# Shaping a nanobody against an ArsR family regulator

The surface this nanobody covers is made of helices and adjoining loops, with greasy side chains lying among polar ones. It belongs to an ArsR family transcriptional regulator from Pseudomonas.

Target sequence: MLPLTALANSDRLRLLYLLSQGERNGSDLESMLGIQQPTLSQHLTVLRREELVKTRREGRQVFNRISTPAALAVIQTLYDQFCAGEAP

Starting nanobody: QVQLQESGGGSVQPGGSLTLSCAASGYTSSIHAMGWFRQAPGKENEGVAAINIRTGDTTYADSVKGRFTISRDNAKDTVYLRMNSLKPEDTAIYYCASSLVLSRDKKFYKYWGQGTQVTVSS

Predicted starting complex, target first:
Amino acid sequence: MLPLTALANSDRLRLLYLLSQGERNGSDLESMLGIQQPTLSQHLTVLRREELVKTRREGRQVFNRISTPAALAVIQTLYDQFCAGEAP
Amino acid sequence: QVQLQESGGGSVQPGGSLTLSCAASGYTSSIHAMGWFRQAPGKENEGVAAINIRTGDTTYADSVKGRFTISRDNAKDTVYLRMNSLKPEDTAIYYCASSLVLSRDKKFYKYWGQGTQVTVSS
């Protein structure tokens, strides 16, 4: 079951949209979303708890990604319908 | 949902200035960032400048830093690109676009204007 409550926040939805395009560390997420700590960390905690996002560590950086192919497919579909466009 | 209308393009000599405007209409409360992109003949679409309209944070391509300034007037749902010290290399069609994230990468932009021509030649 897709956890609709986790998606009912516009910032978490924007976060998932961004992650559907590739893994990102927290720094990139902060700058691209315009969300500062601790709010960003709180949103990521919700998404990890709902198993929508996983992390991996590479050196000192923590990268966030969509957790499963099924979740990615759903989020990618939402991205394609609501966020993606074609540049002229 | 969102419509974007550019204006302010034209022809200038090298060293001149122009200011482009982009007015947003429709569901503008959904917009988080707006950007300016340009496409010169035979070249790829390039992100020139972008602004997070809610925070005021900006980003610029290295080729325009110090010469171009992006700004916002949220009361008018409009962003501007003030272009100074224009060079022939700045000749392009300039497009306004809107996004949920601050980026100069065109893949994050859903709504696009029709473009306005800027020509810099002696």

All structures and binding effects here are predicted by a model, and none is an experimental result. Numbering runs sequentially along each chain, without an antibody scheme. Mutations are always in the binder, and each variant is built on and compared with the best design so far, called the reference.

## The CDR3 loop

Binder Val101 rests against target Met32, which Ser103 only brushes. What happens with Val101 to Ile and Ser103 to Asn?

Predicted affinity is about unchanged, so the starting design stays the reference. Ile101 also reaches target Leu18 and Leu33, and Asn103 settles against Met32, while binder Phe108 trades Met32 for target Tyr79. More contact does not automatically make a better design.

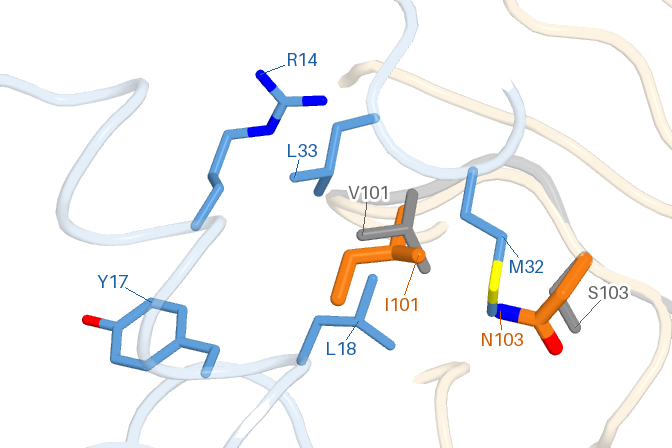
Val101 to Ile and Ser103 to Asn near target Leu18, Met32 and Leu33, with old side chains gray, new ones orange and target residues blue. Dashes in these pictures mark polar contacts in a single prediction; the text follows the consensus of the predictions, so the two can differ.

Binder Leu100 touches target Arg14 and Cys83, Phe108 meets target Leu18, Gln21 and Met32, and Ser103 and Tyr109 make glancing contacts. How do Leu100 to Phe, Ser103 to Met, Phe108 to Trp and Tyr109 to Pro fare together?

They bring a large predicted loss, and the binder cannot be placed reliably. Added bulk or proline's restricted backbone may disturb the loop, but no single mutation can be blamed.

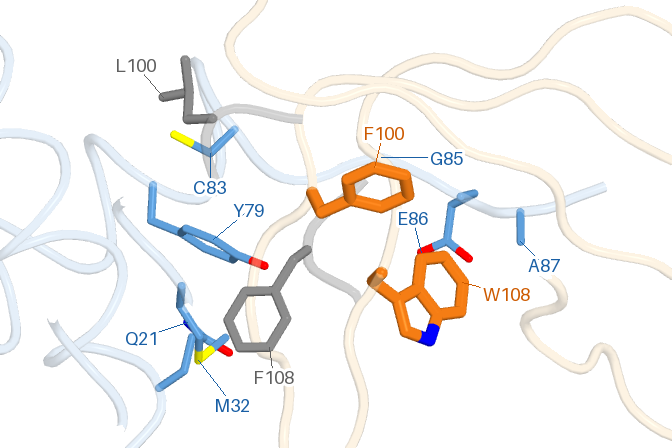
Phe108 to Trp and Leu100 to Phe, overlaid on the reference pose near target Gln21, Met32 and Tyr79.

Binder Lys110 lies along target Phe82, Cys83 and Ala84, hydrogen bonding to the Ala84 backbone. What does Lys110 to Asp do?

The variant comes out behind in the prediction. Asp110 hydrogen bonds to target Tyr79 and keeps Cys83 but gives up Phe82 and Ala84, and binder Tyr95, Lys107 and Trp112 also lose contacts. A long, positive side chain probably suits this helix end, where backbone carbonyls tend to be exposed.

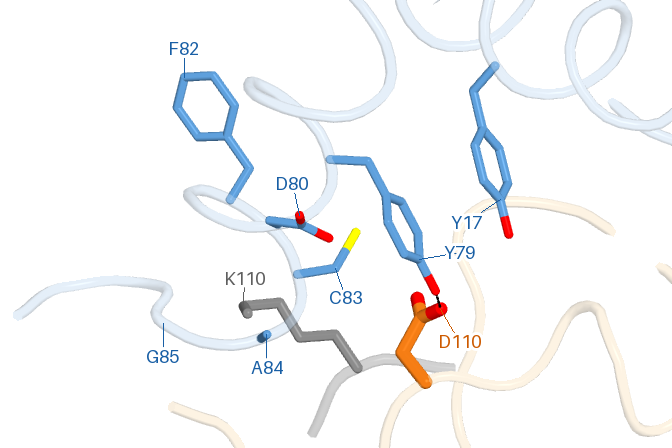
Lys110 to Asp beside target Tyr79, Phe82, Cys83 and Ala84.

## CDR1, CDR2 and the flanks of CDR3

Binder His32 hydrogen bonds to target Arg14, Asn52 skims target Leu33 and Gly34, Asp57 has no lasting partner, and Leu102 pairs backbones with target Met32. What follows from His32 to Asn, Asn52 to Gly, Asp57 to Thr and Leu102 to Phe?

Predicted affinity decreases sharply. Asn32 bonds to the target Leu33 backbone instead, and binder Leu100 loses its backbone bond to Arg14. Phe102 keeps the pairing, and binder Arg54 gains a salt bridge to target Asp11. The looser hold on Arg14 is a plausible cause, though it is not isolated here.

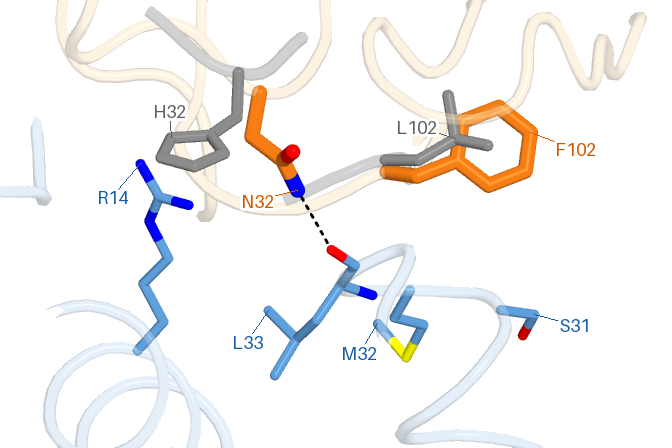
Leu102 to Phe and His32 to Asn near target Arg14, Met32 and Leu33.

Binder Leu102 and Ser103 sit by target Met32, while Tyr109 and Lys110 sit by target Cys83. What if Leu102 to Asn, Ser103 to Asp, Tyr109 to Phe and Lys110 to Ile alter both flanks?

The predicted effect is strongly negative. No dependable arrangement of the complex emerges, so contacts cannot explain the result.

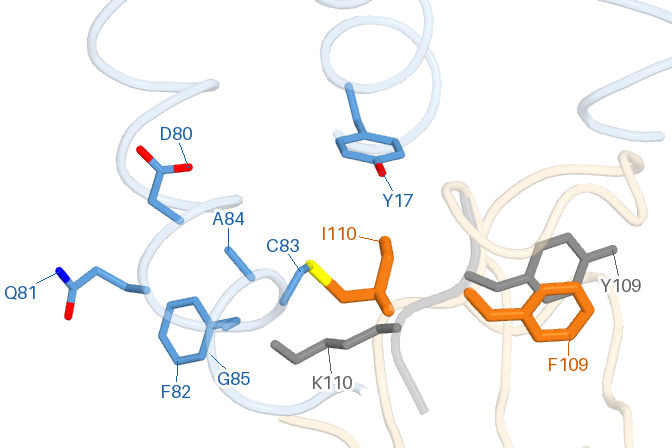
Lys110 to Ile and Tyr109 to Phe near target Phe82, Cys83 and Ala84.

Binder Leu102 and Phe108 both lean on target Met32, whereas Asn52 and Tyr109 only graze the target. Where do Asn52 to Ala, Leu102 to Asp, Phe108 to Gly and Tyr109 to Gly lead?

This variant is far inferior by the score, and its placement is uncertain. Replacing neighboring rings with glycines may both remove greasy surface and slacken the loop.

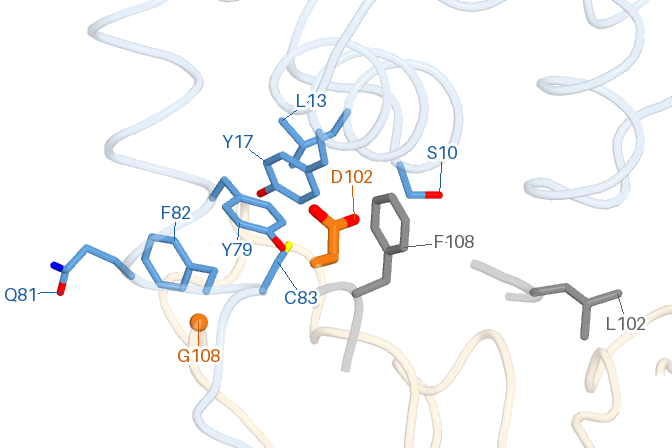
Phe108 to Gly and Leu102 to Asp, overlaid on the reference pose with target Tyr17, Tyr79 and Phe82.

## The patch around target Leu18 and Leu33

Binder Leu100 contacts target Arg14 and Cys83, Asn52 and Ser103 touch lightly, and Ile31 makes no stable contact. What comes of Ile31 to Lys, Asn52 to Gly, Leu100 to Phe and Ser103 to Ile?

The prediction is roughly level, and the reference stands. Phe100 spreads onto target Tyr17, Leu18, Leu33 and Tyr79, and Ile103 meets Met32. Binder Phe108 loses Met32, so gains and losses may cancel.

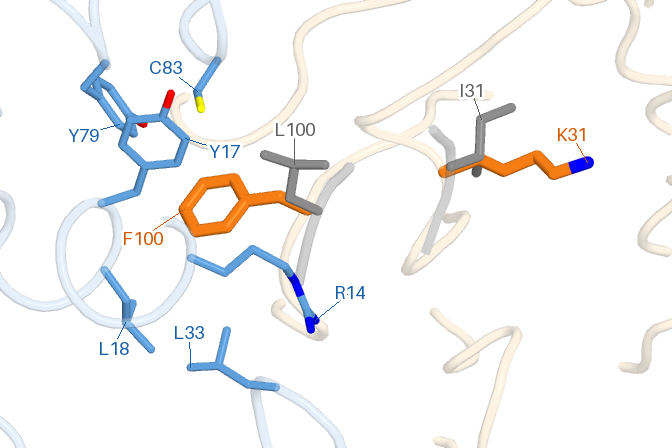
Leu100 to Phe and Ile31 to Lys, with target Arg14, Tyr17, Leu18 and Tyr79.

Binder Val101 still touches only target Met32, with Ser103 just within its reach. How does the design respond to Val101 to Trp and Ser103 to Asp?

Predicted affinity increases, and this variant becomes the reference. Trp101 spans target Tyr17, Leu18, Gln21, Met32, Leu33 and Tyr79, and Asp103 lies against Met32. Binder Phe108 loses Leu18 and Met32, and Lys107 its bond to Tyr79. Covering the hydrophobic patch with a ring likely helps, although the two mutations are not separated.

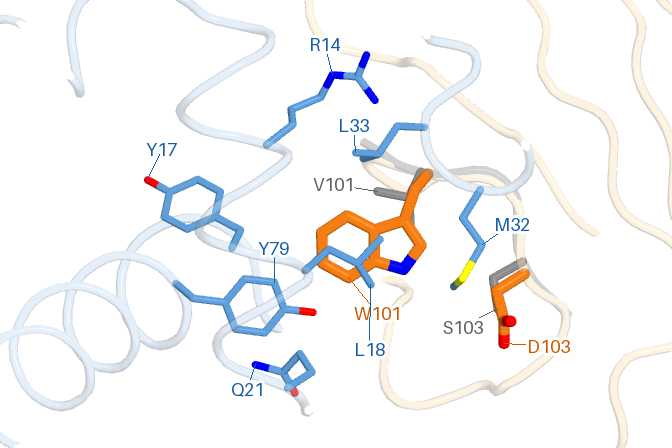
Val101 to Trp and Ser103 to Asp by target Tyr17, Leu18, Met32 and Tyr79.

## CDR3 and the target's C-terminal tail

Binder Tyr109 hardly reaches target Gly85 and Glu86. What is the effect of Tyr109 to His?

It gives a large predicted loss, with no trustworthy docking. Such light contacts do not explain this; the tyrosine may support the loop's shape in this particular sequence.

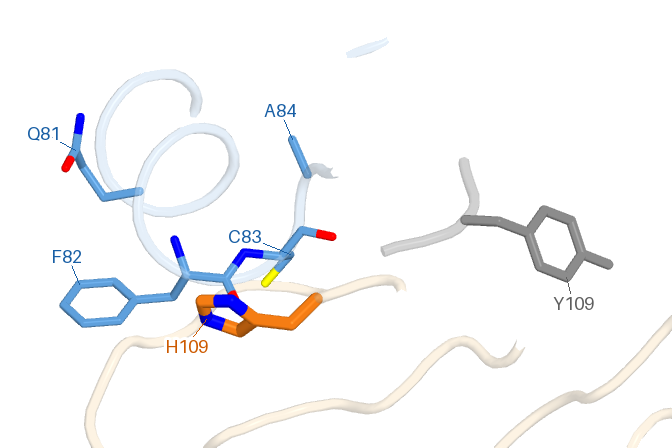
Tyr109 to His, overlaid on the reference pose near target Phe82, Cys83 and Ala84.

Binder Leu102 pairs with the target Met32 backbone, and Tyr109 remains at the edge of the tail. What about Leu102 to Phe together with Tyr109 to His?

The pair comes out far behind in the prediction, and the binding position is unresolved. Phe102 evidently does not offset the histidine here.

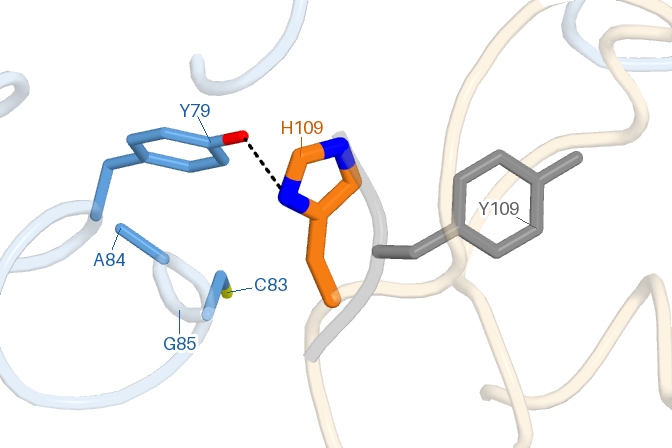
Tyr109 to His near target Tyr79, Cys83 and Gly85.

Binder Trp101 covers the hydrophobic patch, while Leu102, Phe108 and Lys110 meet target Met32, Gln21 and Phe82 respectively. How do Trp101 to Leu, Leu102 to Trp, Phe108 to Trp and Lys110 to Gln compare?

Predicted affinity decreases steeply, and the model settles on no reliable complex. Losing the ring at 101 or the charge at 110 could contribute, as could crowding by the new tryptophans.

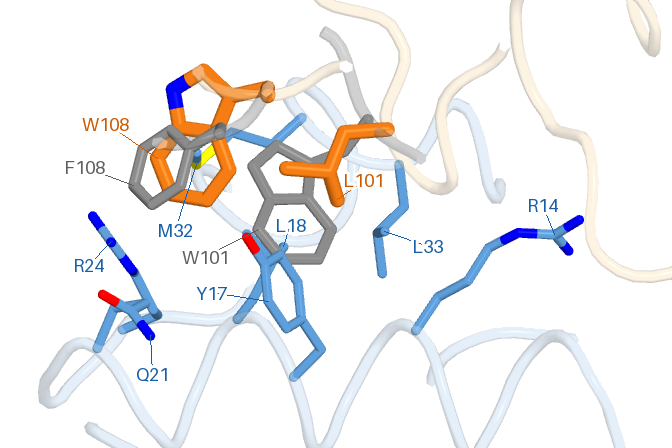
Trp101 to Leu and Phe108 to Trp near target Leu18, Gln21 and Met32.

Binder Lys106 rests on target Ala87, and Phe108 on target Gln21. What do Lys106 to Val and Phe108 to Leu bring?

The predicted effect is strongly negative, leaving the geometry too uncertain to read contacts from. Valine's branching near the backbone or leucine's shape might fit the loop poorly.

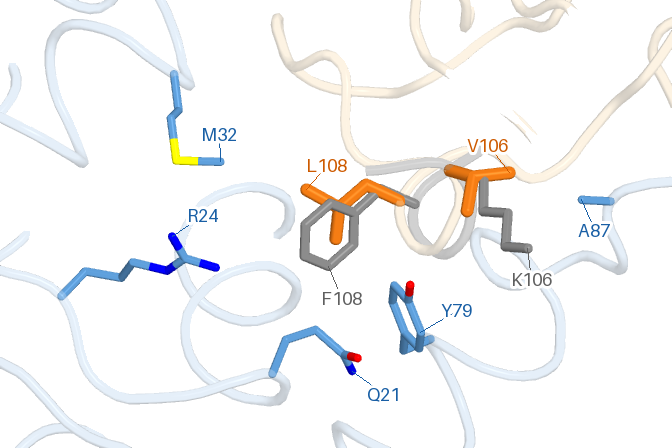
Phe108 to Leu and Lys106 to Val with target Gln21, Met32 and Ala87.

## The central patch and its rim

Binder Trp101 extends from target Met32 and Leu33 across to Tyr17 and Tyr79. What changes with Trp101 to Tyr?

The result is a predicted loss. Tyr101 hydrogen bonds to the backbones of target Arg14 and Leu18 but leaves Tyr17, Gln21 and Tyr79. Those bonds may not repay the cost of burying a hydroxyl in a greasy site.

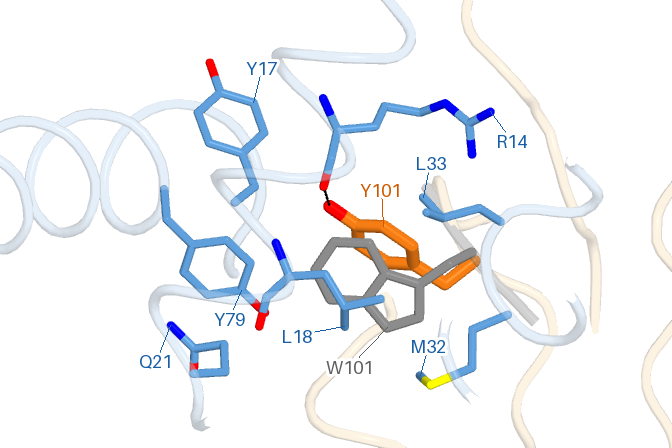
Trp101 to Tyr among target Arg14, Tyr17, Leu18 and Leu33.

Beside binder Trp101 on the patch, Leu102 and Asp103 contact target Met32, and Lys106 contacts target Ala87. What results from Trp101 to Phe, Leu102 to Phe, Asp103 to Asn and Lys106 to Ala?

The variant comes out ahead in the prediction, and all four mutations enter the reference. Phe101 nestles among target Arg14, Tyr17, Leu18, Leu33 and Cys83. Phe102 and Asn103 keep Met32, while Ala106 nearly lets go of Ala87. Binder Phe108 regains Leu18 and Met32, and Lys107 its bond to target Tyr79. A compact, nonpolar ring may leave its neighbors more room, but the credit belongs to the set.

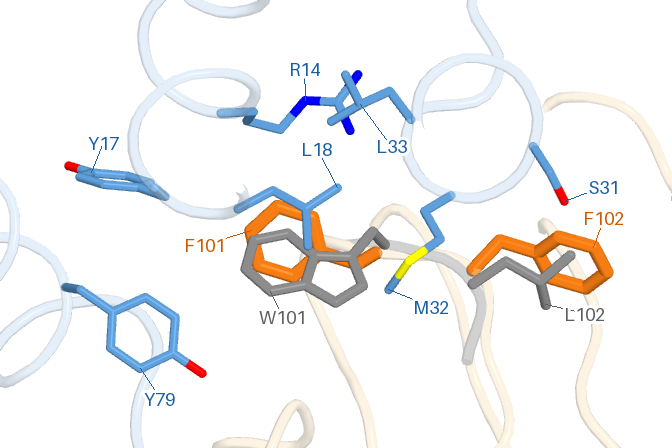
Trp101 to Phe and Leu102 to Phe near target Tyr17, Leu18, Met32 and Leu33.

Binder His32 lies against target Arg14. What does His32 to Asn do alone?

Predicted affinity decreases greatly. Asn32 scarcely reaches the arginine, suggesting that histidine's ring supplies a contact surface the smaller amide cannot.

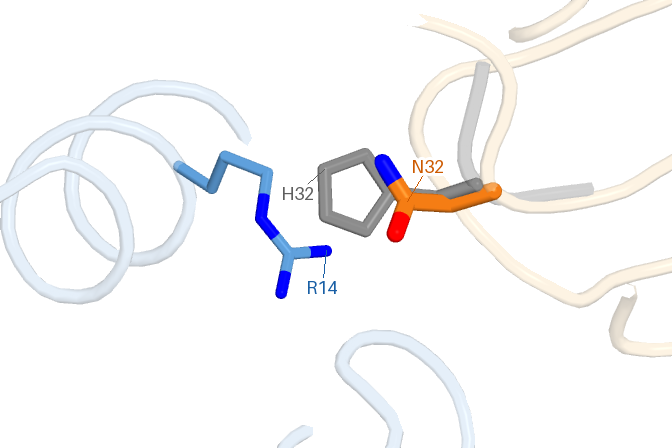
His32 to Asn beside target Arg14.

Binder Tyr109 now brushes target Cys83 and Gly85. How does Tyr109 to His fare in this setting?

There is essentially no predicted change, and the reference keeps tyrosine. His109 makes the same faint contacts, and binder Phe101 adds target Met32. This mutation was costly in the Trp101 reference, so its effect appears to depend on the surrounding loop.

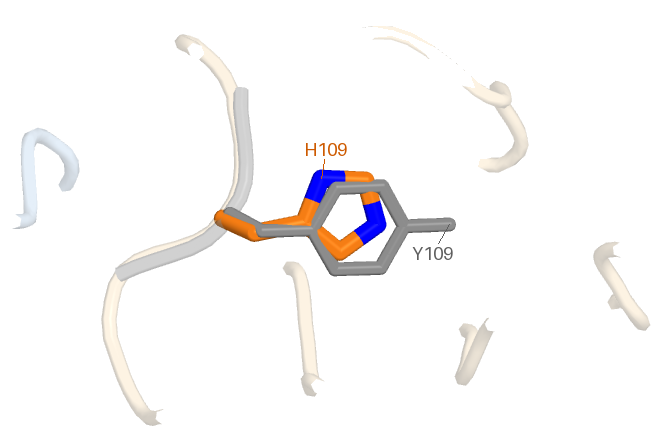
Tyr109 to His, with no target residue near enough to draw.

Binder Phe108 touches target Leu18, Gln21, Met32 and Tyr79. What happens with Phe108 to Met?

This variant is superior by the score and becomes the reference. Met108 retains only Met32. The backbone of binder Lys107 now bonds to the target Gly85 backbone instead of Tyr79, and Lys110 releases target Ala84. Side-chain contacts alone do not explain the gain; flexible, unbranched methionine may let the loop settle against the tail.

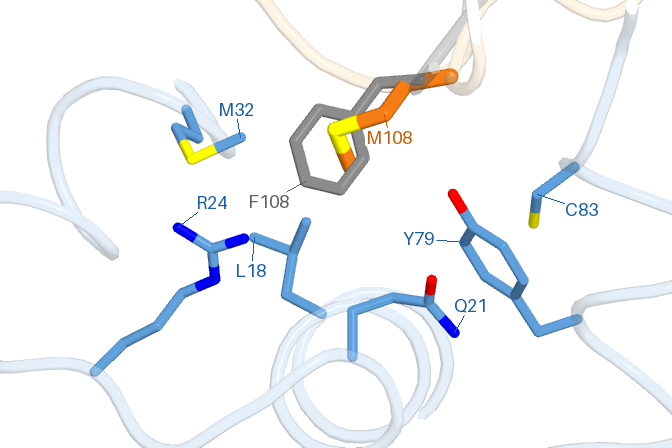
Phe108 to Met near target Leu18, Gln21, Met32 and Tyr79.

Binder Phe101 sits among target Arg14, Tyr17, Leu18, Leu33, Tyr79 and Cys83. What is the effect of Phe101 to Asp?

It causes a large predicted loss, and the binder's position becomes unreliable. Despite the nearby arginine, a small charged group probably cannot replace a ring on this largely nonpolar surface.

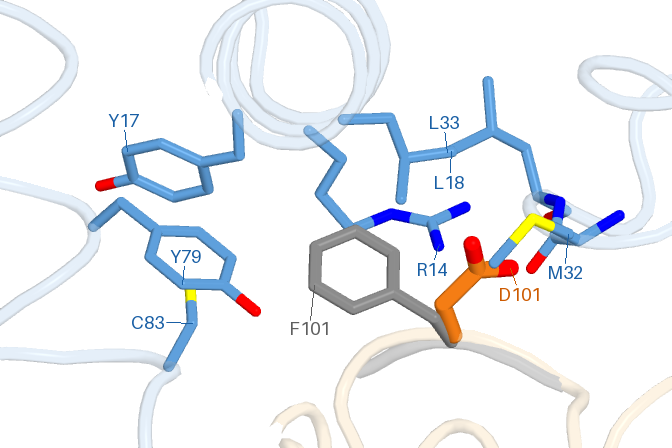
Phe101 to Asp, overlaid on the reference pose among target Arg14, Leu18, Leu33 and Tyr79.

## The whole interface

The best design carries Val101 to Phe, Leu102 to Phe, Ser103 to Asn, Lys106 to Ala and Phe108 to Met. It comes out far ahead of the start in the prediction, with a confidently modelled interface.

Its sequence: QVQLQESGGGSVQPGGSLTLSCAASGYTSSIHAMGWFRQAPGKENEGVAAINIRTGDTTYADSVKGRFTISRDNAKDTVYLRMNSLKPEDTAIYYCASSLFFNRDAKMYKYWGQGTQVTVSS

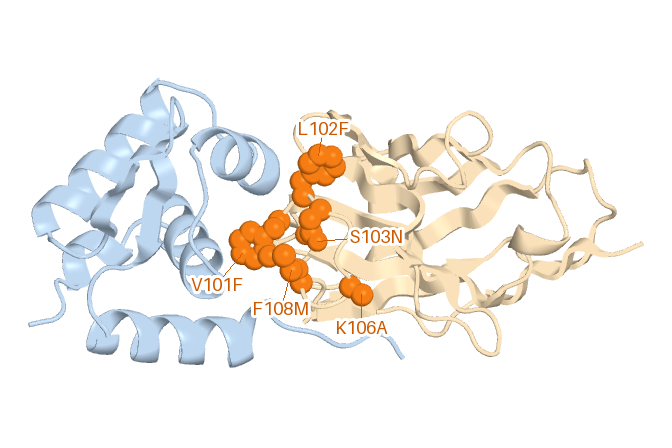
The final complex, with the target pale blue, the binder pale orange and side chains that differ from the start as orange spheres.

The predictions favor a hydrophobic ring at binder position 101, covering target Tyr17, Leu18, Leu33 and Tyr79. Phenylalanine and tryptophan both appear in improved designs, whereas tyrosine does worse and aspartate far worse. Around that center, the favored binder holds target Arg14 with His32 and the Leu100 backbone, and surrounds target Met32 with Phe102, Asn103 and a flexible Met108, keeping the backbone pairing at 102.

Toward the target's tail, the predictions favor a long, positive Lys110 over aspartate, alongside the Lys107 backbone bond and the framework rings of Tyr95 and Trp112. They argue against shrinking binder His32 to asparagine, putting charge on the central patch, or assuming that a lightly touching residue such as binder Tyr109 is free to change.